User: The target is a peptidyl-prolyl cis-trans isomerase.

Target sequence: MASSASGTQVRASHILIKHEGSRRKASWKDPEGRVIKNTTRDSAISELKAIREDIVSGKAKFEDVASRISDCSSAKRGGDLGPFGRGQMQKPFEETTFSLKVGEISDIVDTDSGVHIILRTG

Starting minibinder: ENEREIRRIMRELNEMVAGMSEREFLQFLLDRYDMMSLSPIGMRIFRLLLEEFERRFGPSHRQQ

Predicted complex (target, then binder):
Amino acid sequence: MASSASGTQVRASHILIKHEGSRRKASWKDPEGRVIKNTTRDSAISELKAIREDIVSGKAKFEDVASRISDCSSAKRGGDLGPFGRGQMQKPFEETTFSLKVGEISDIVDTDSGVHIILRTG
Amino acid sequence: ENEREIRRIMRELNEMVAGMSEREFLQFLLDRYDMMSLSPIGMRIFRLLLEEFERRFGPSHRQQ
């Protein structure tokens, strides 16, 4: 069992695709939510899976894709959310990030915000 | 313990927002809302970010 005296915080970047079920159906690139409100959860997942394959295979860089397509304004920082600890982010996002190794990219994560892939950076 | 953790996180978050314009900071706040836990800790960090926003861009700037 690994124990960390300083394991109270992580840092992550993410790519978020919002859909008709998202907590807030608007984003920096879709301020009125016109696209978001017409995007199903399943289509958002399908799109994000294709994106993940492109990144993992080396065809695209995480930060570049985040800057173009993420529904979070962290897109302007290559997807970087900064640091967080437990209790601060939605639970599926938190649990996944803490389970990743630094440098690792998650599978699809589903939260009230939408669907994500997460890159742990610290 | 939680207070020390929150102070450390807020130091880094305040550093991230330090160079942001009012518009950029507002977008950052909306993103935080999108991602945050609605727990007491999540809400507290969000309130602290709102306080920083008000400190920098508060009502003294609203002259017409």

Model: All structures and binding effects discussed here are computed, not measured.

User: The first mutant is L13->F + M16->S + Q27->T. Binder L13 grazes target L81 and P83, M16 rests on target L81 and G82, and Q27's backbone hydrogen-bonds to target S73. Is it predicted to bind weaker or stronger than the start?

Model: Weaker, by prediction. F13 and S16 make no lasting contact, and T27 only brushes target W28 and S73. Lost methionine packing may contribute.

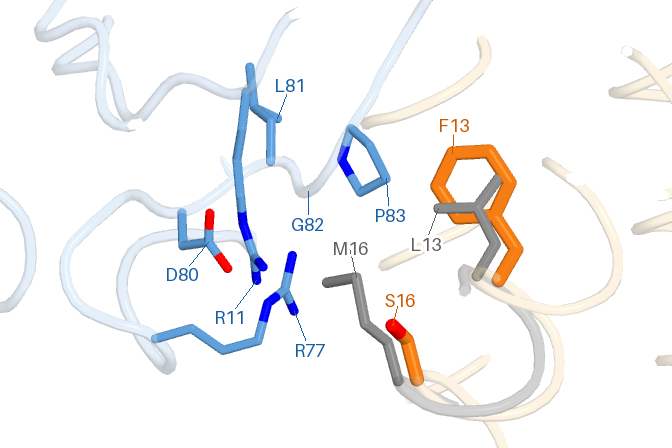
M16->S and L13->F near target L81, G82 and P83, with old side chains gray, new ones orange and target residues blue. Each close-up shows one of several predicted models, with close polar atoms joined by dashes; a bond that most other predictions lack is treated as absent in the text.

User: Should I prioritize L13->V + F28->P + D31->A? F28 lies against target R77, and D31 hydrogen-bonds to target S73 and S74.

Model: No, predicted binding falls sharply, and no reliable pose emerges. Proline may distort helix 2, and alanine cannot make aspartate's hydrogen bonds.

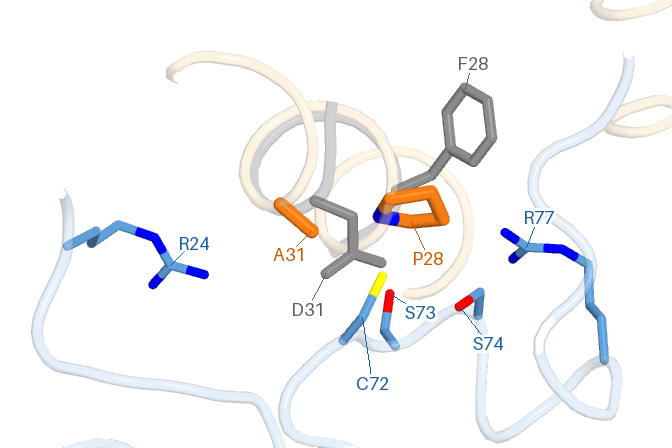
D31->A and F28->P laid onto the parent's pose, near target S73, S74 and R77.

User: Would S37->A outcompete the parent sequence? This loop serine touches target Q88 and M89, bonding backbone to backbone with Q88.

Model: Plausibly not; they are modelled as evenly matched. Alanine keeps those contacts, so the hydroxyl seems dispensable.

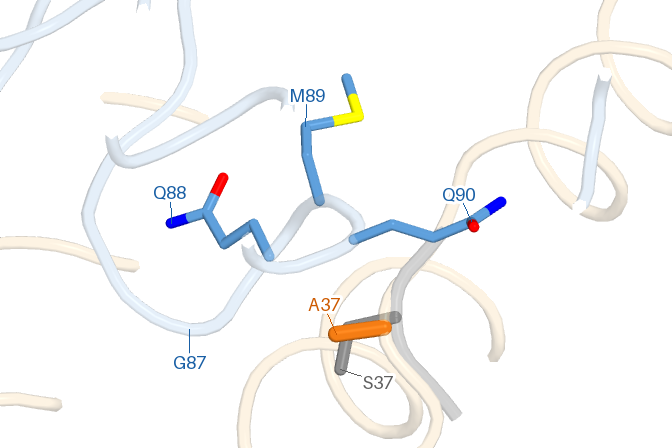
S37->A beside target Q88 and M89.

User: Is modelled binding enhanced by R32->Q? The arginine only skims target L81, P83, Q88 and M89.

Model: No, it is predicted to be essentially unaltered. Glutamine brushes target Q88, apparently trading one marginal contact for another.

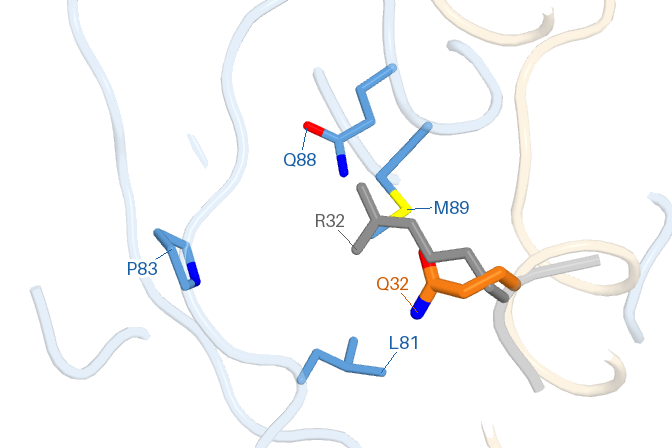
R32->Q near target L81, P83, Q88 and M89.

User: D31 sits against target C72 and S73, hydrogen-bonding to the backbone of S73 and S74. Is D31->N expected to bind weaker or stronger?

Model: Much weaker, by prediction. N31 hydrogen-bonds to target R24 and S73 but loses the bonds to the target's backbone. That site probably prefers a carboxylate, whose two oxygens can both accept hydrogen bonds.

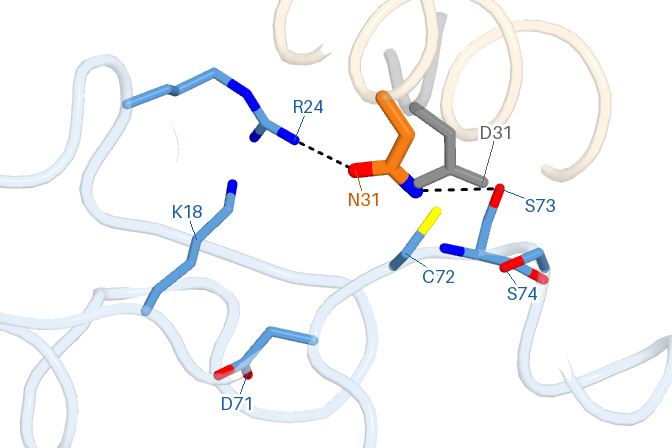
D31->N among target R24, C72, S73 and S74.

User: Should I prioritize E12->K + Y33->W + M35->L? E12 forms a salt bridge with target R11, Y33's backbone bonds to target R23, and M35 nestles against target H14, F93 and H116.

Model: No, computed binding falls. K12 trades the bridge for a hydrogen bond to target Q9, while W33 keeps its backbone bond. L35 touches target H14 and L81 but misses F93 and H116. Both the reversed charge and leucine's shorter reach may hurt.

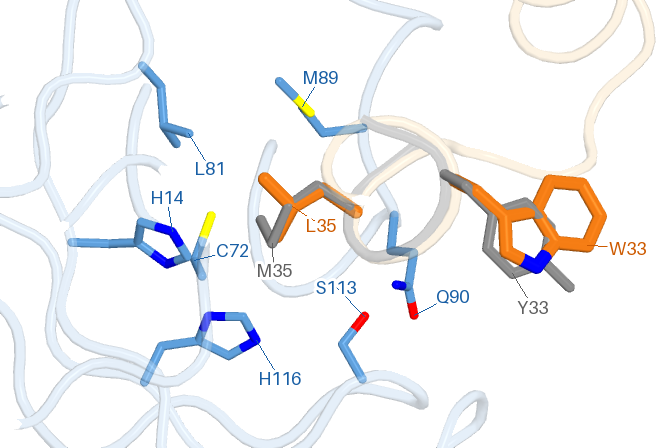
M35->L and Y33->W with target H14, L81 and H116.

User: Would F28->T + L30->Y + R32->W outcompete the parent sequence? F28 leans on target R77 and L30 on target R24, while R32 makes only glancing contact.

Model: No, it is expected to lose. Y30 still meets target R24 and W32 gains target M89, but T28 leaves R77. Losing the aromatic face against that arginine may be costly.

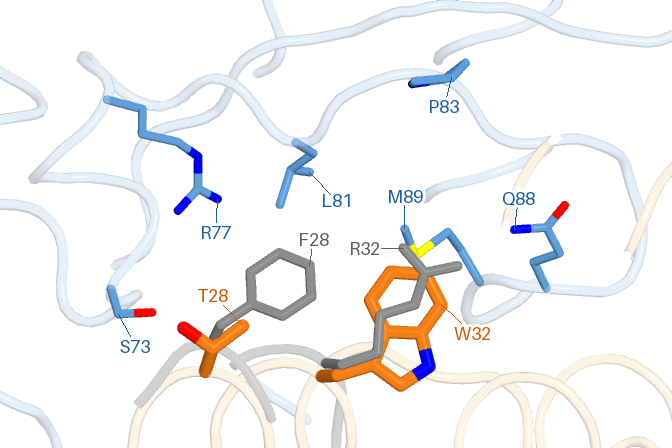
R32->W and F28->T near target S73, R77 and M89.

User: Is computed binding enhanced by M16->F + Q27->I + I41->Q? M16 contacts target L81 and G82, Q27 target S73, and I41 target Q88.

Model: No, predicted binding is diminished. F16 adds target R11, R77 and D80, I27 rests on target S73, and Q41 bonds to target R86's backbone. Binder F28 loses target R77, so perhaps the new ring disturbs existing packing.

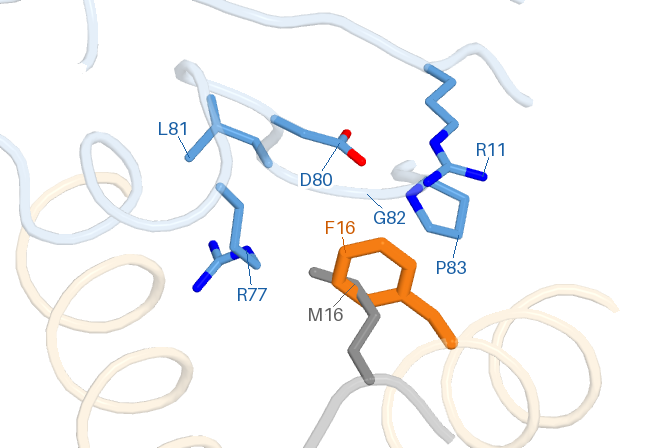
M16->F with target R11, R77, D80, L81 and G82.

User: Is R32->Q + D34->P + M35->Y predicted to bind weaker or stronger? Beside the loosely engaged R32, D34 forms salt bridges with target K18 and R24, and M35 occupies the target's H14 and F93 pocket.

Model: Far weaker, by prediction, with no dependable pose. Proline removes the charge and may strain the backbone, and tyrosine may be too bulky for the pocket.

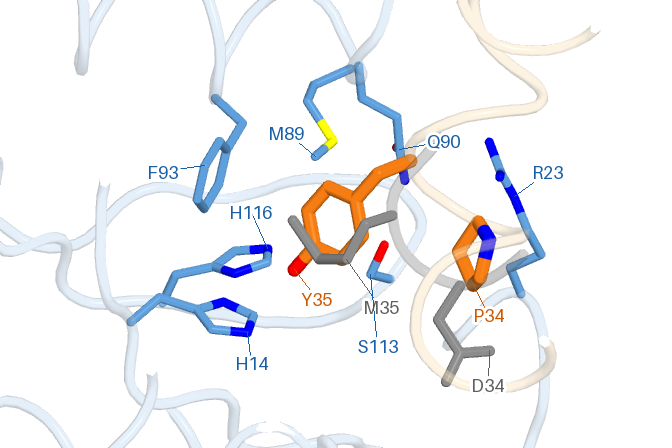
M35->Y and D34->P laid onto the parent's pose, near target H14, Q90 and F93.

User: Should I prioritize L30->F + D31->Y + L38->A? L30 touches target R24, D31 holds target S73 and S74, and L38 grazes target R23.

Model: No, modelled binding falls. F30 and A38 have no stable contacts. Y31 loses aspartate's hydrogen bonds, though packing along target C72 to S74 and L81, plus a bond to D80's backbone, may partly compensate.

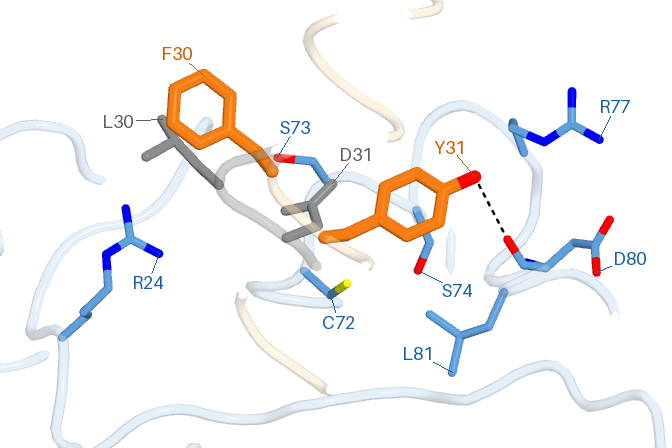
D31->Y and L30->F near target R24, S73, D80 and L81.

User: Would E52->R outcompete the parent sequence? E52, in helix 3, has no persistent target contact.

Model: Yes, it is predicted to, and this mutant becomes the parent sequence. R52 makes no lasting contact either, so the contacts do not explain the gain.

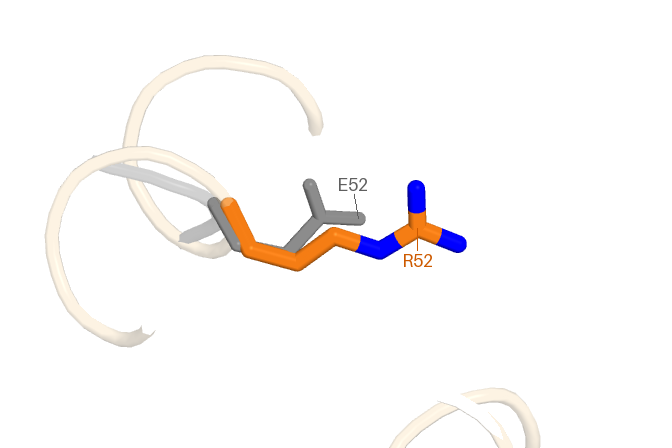
E52->R, with no target residue close enough to draw.

User: Is predicted binding enhanced by R32->L? Here R32 lightly touches target L81, P83, F84, Q88 and M89.

Model: No, computed binding is greatly diminished. L32 settles on target M89, while binder E5 and I41 lose target Q88. Since glutamine is tolerated, this position may need some polarity.

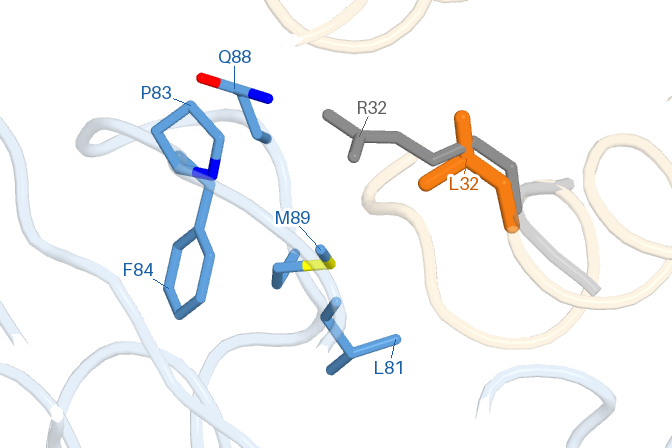
R32->L near target F84, Q88 and M89.

User: Is L13->Y + Q27->E + S37->G expected to bind weaker or stronger? L13 skims target L81 and P83, Q27 skims target W28 and S73, and S37 contacts target Q88 and M89.

Model: Stronger, by prediction, so all three join the parent sequence. Y13 lies against target P83 and bonds to its backbone. E27 forms a salt bridge with target R24 and touches W28, while G37 keeps the backbone bond to target Q88. The new polar contacts plausibly help, though no mutation is isolated.

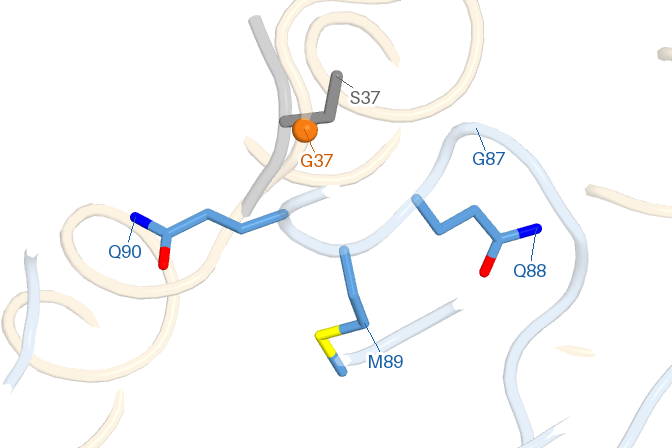
S37->G beside target G87, Q88 and M89.

User: Should I prioritize E12->R + Y13->D + Y33->W? E12 pairs with target R11, Y13 holds target P83, and Y33 grazes target R23.

Model: No, predicted binding drops steeply. R12 keeps target P83 but loses the salt bridge, D13 disengages, and W33's backbone bonds to target R23. Positive charge facing target R11 and the missing ring at binder position 13 are likely causes.

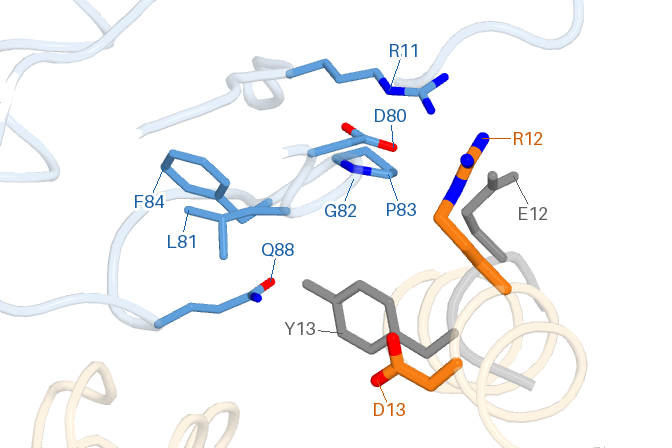
E12->R and Y13->D near target R11 and P83.

User: Would R32->A + Y33->F + D34->Q outcompete the parent sequence? R32 now bonds to target L81's backbone, Y33 brushes target R23, and D34 bonds to target Q90 and S113.

Model: No, it is expected to lose. A32 loses contact and F33 changes little. Q34 trades a side-chain bond to target S113 for one to K18, and binder D31 loses a salt bridge with target R24. A disturbed polar network may be responsible.

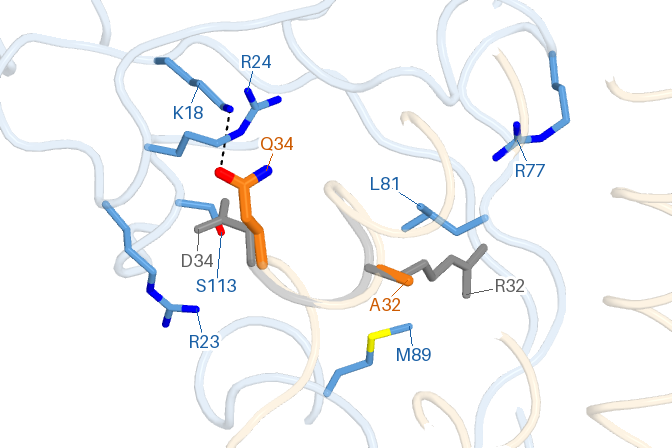
D34->Q and R32->A with target K18, R24, L81 and S113.

User: Is predicted binding enhanced by I41->N? The isoleucine now only grazes target R86 and Q88.

Model: No, modelled binding is essentially unaltered. N41 bonds to target R86's backbone and touches G87, perhaps just repaying the cost of shedding water.

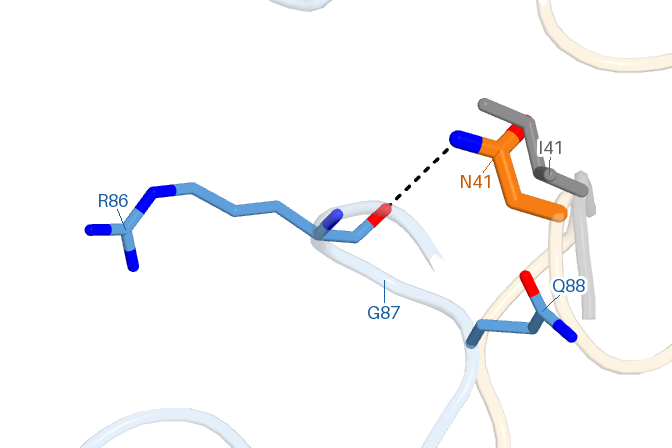
I41->N near target R86, G87 and Q88.

User: Is R32->Q + M35->P + G37->S predicted to bind weaker or stronger? R32 bonds to target L81, M35 fits among target H14, L81, M89 and F93, and G37 bonds to target Q88.

Model: Much weaker, by prediction. P35 keeps its backbone bond to target Q90 but loses the pocket packing, Q32 only brushes target L81, and S37 disengages. Glutamine and serine are tolerated in earlier designs, making proline the main suspect, though it is not tested alone.

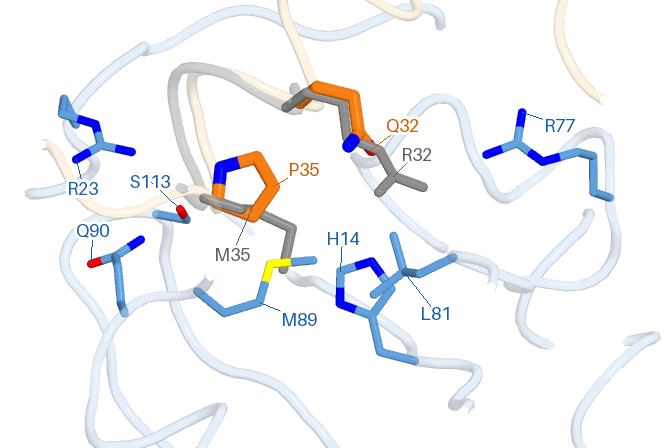
M35->P and R32->Q with target H14, L81, M89 and Q90.

User: Should I prioritize R32->Y? R32 bonds to target L81's backbone but sits near the like charge of target R77.

Model: No particular reason; predicted binding is about unchanged. Y32 hydrogen-bonds to target Q88 instead, consistent with this position accepting various polar groups.

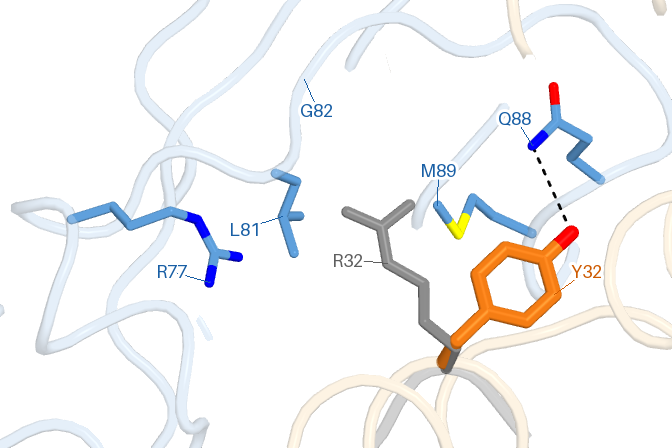
R32->Y near target R77, L81 and Q88.

User: Would G37->Q + I41->L + G42->A outcompete the parent sequence? G37 bonds to target Q88's backbone, while I41 and G42 merely skim the target's R86 to Q88 stretch.

Model: Yes, it is predicted to, and all three are kept. Q37 retains that bond, lies along target G87 to M89, and hydrogen-bonds to M89's backbone and target E94. L41 covers target G87 and Q88, and A42 meets Q88. Together they probably fit this loop more closely.

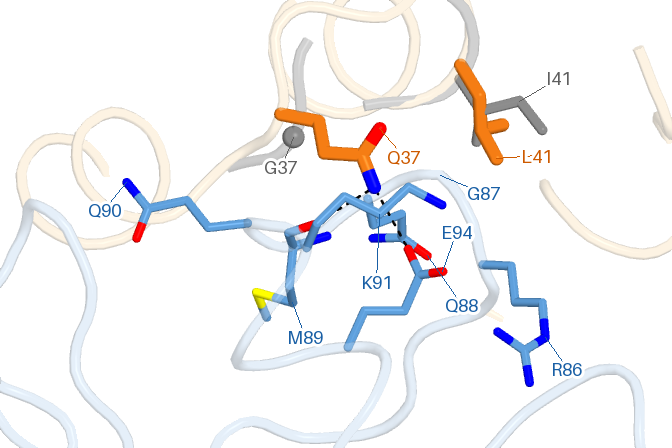
G37->Q and I41->L with target G87, Q88, M89 and E94.

User: Which design is best overall, and what does this target want?

Model: The best carries L13->Y + Q27->E + S37->Q + I41->L + G42->A + E52->R and is predicted to bind far better than the start.

Final sequence: ENEREIRRIMREYNEMVAGMSEREFLEFLLDRYDMMQLSPLAMRIFRLLLERFERRFGPSHRQQ

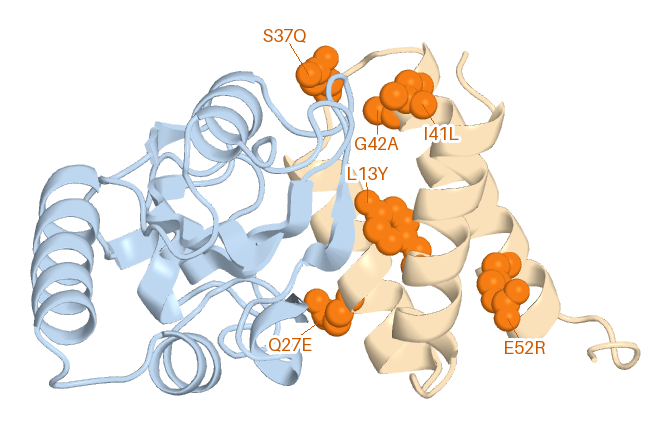
The final complex, with the target pale blue, the binder pale orange and side chains that differ from the start as orange spheres.

The predictions favor an interface centered on helix 2: aspartate at 31 against target S73, which has the clearest single-mutation support, and methionine at 35 in the target's H14 and F93 pocket, alongside binder F28 and D34. On evidence from combined mutations, they also favor glutamates at 12 and 27 facing target R11 and R24, tyrosine at 13 on target P83, and binder Q37, L41 and A42 along the target's Q88 loop. Arginine at 52 helps in the models for no evident reason. The changes they disfavor are replacing D31, even with asparagine, and putting leucine at 32, along with, less certainly, positive charge at 12, substitutes for M35 and prolines in helix 2.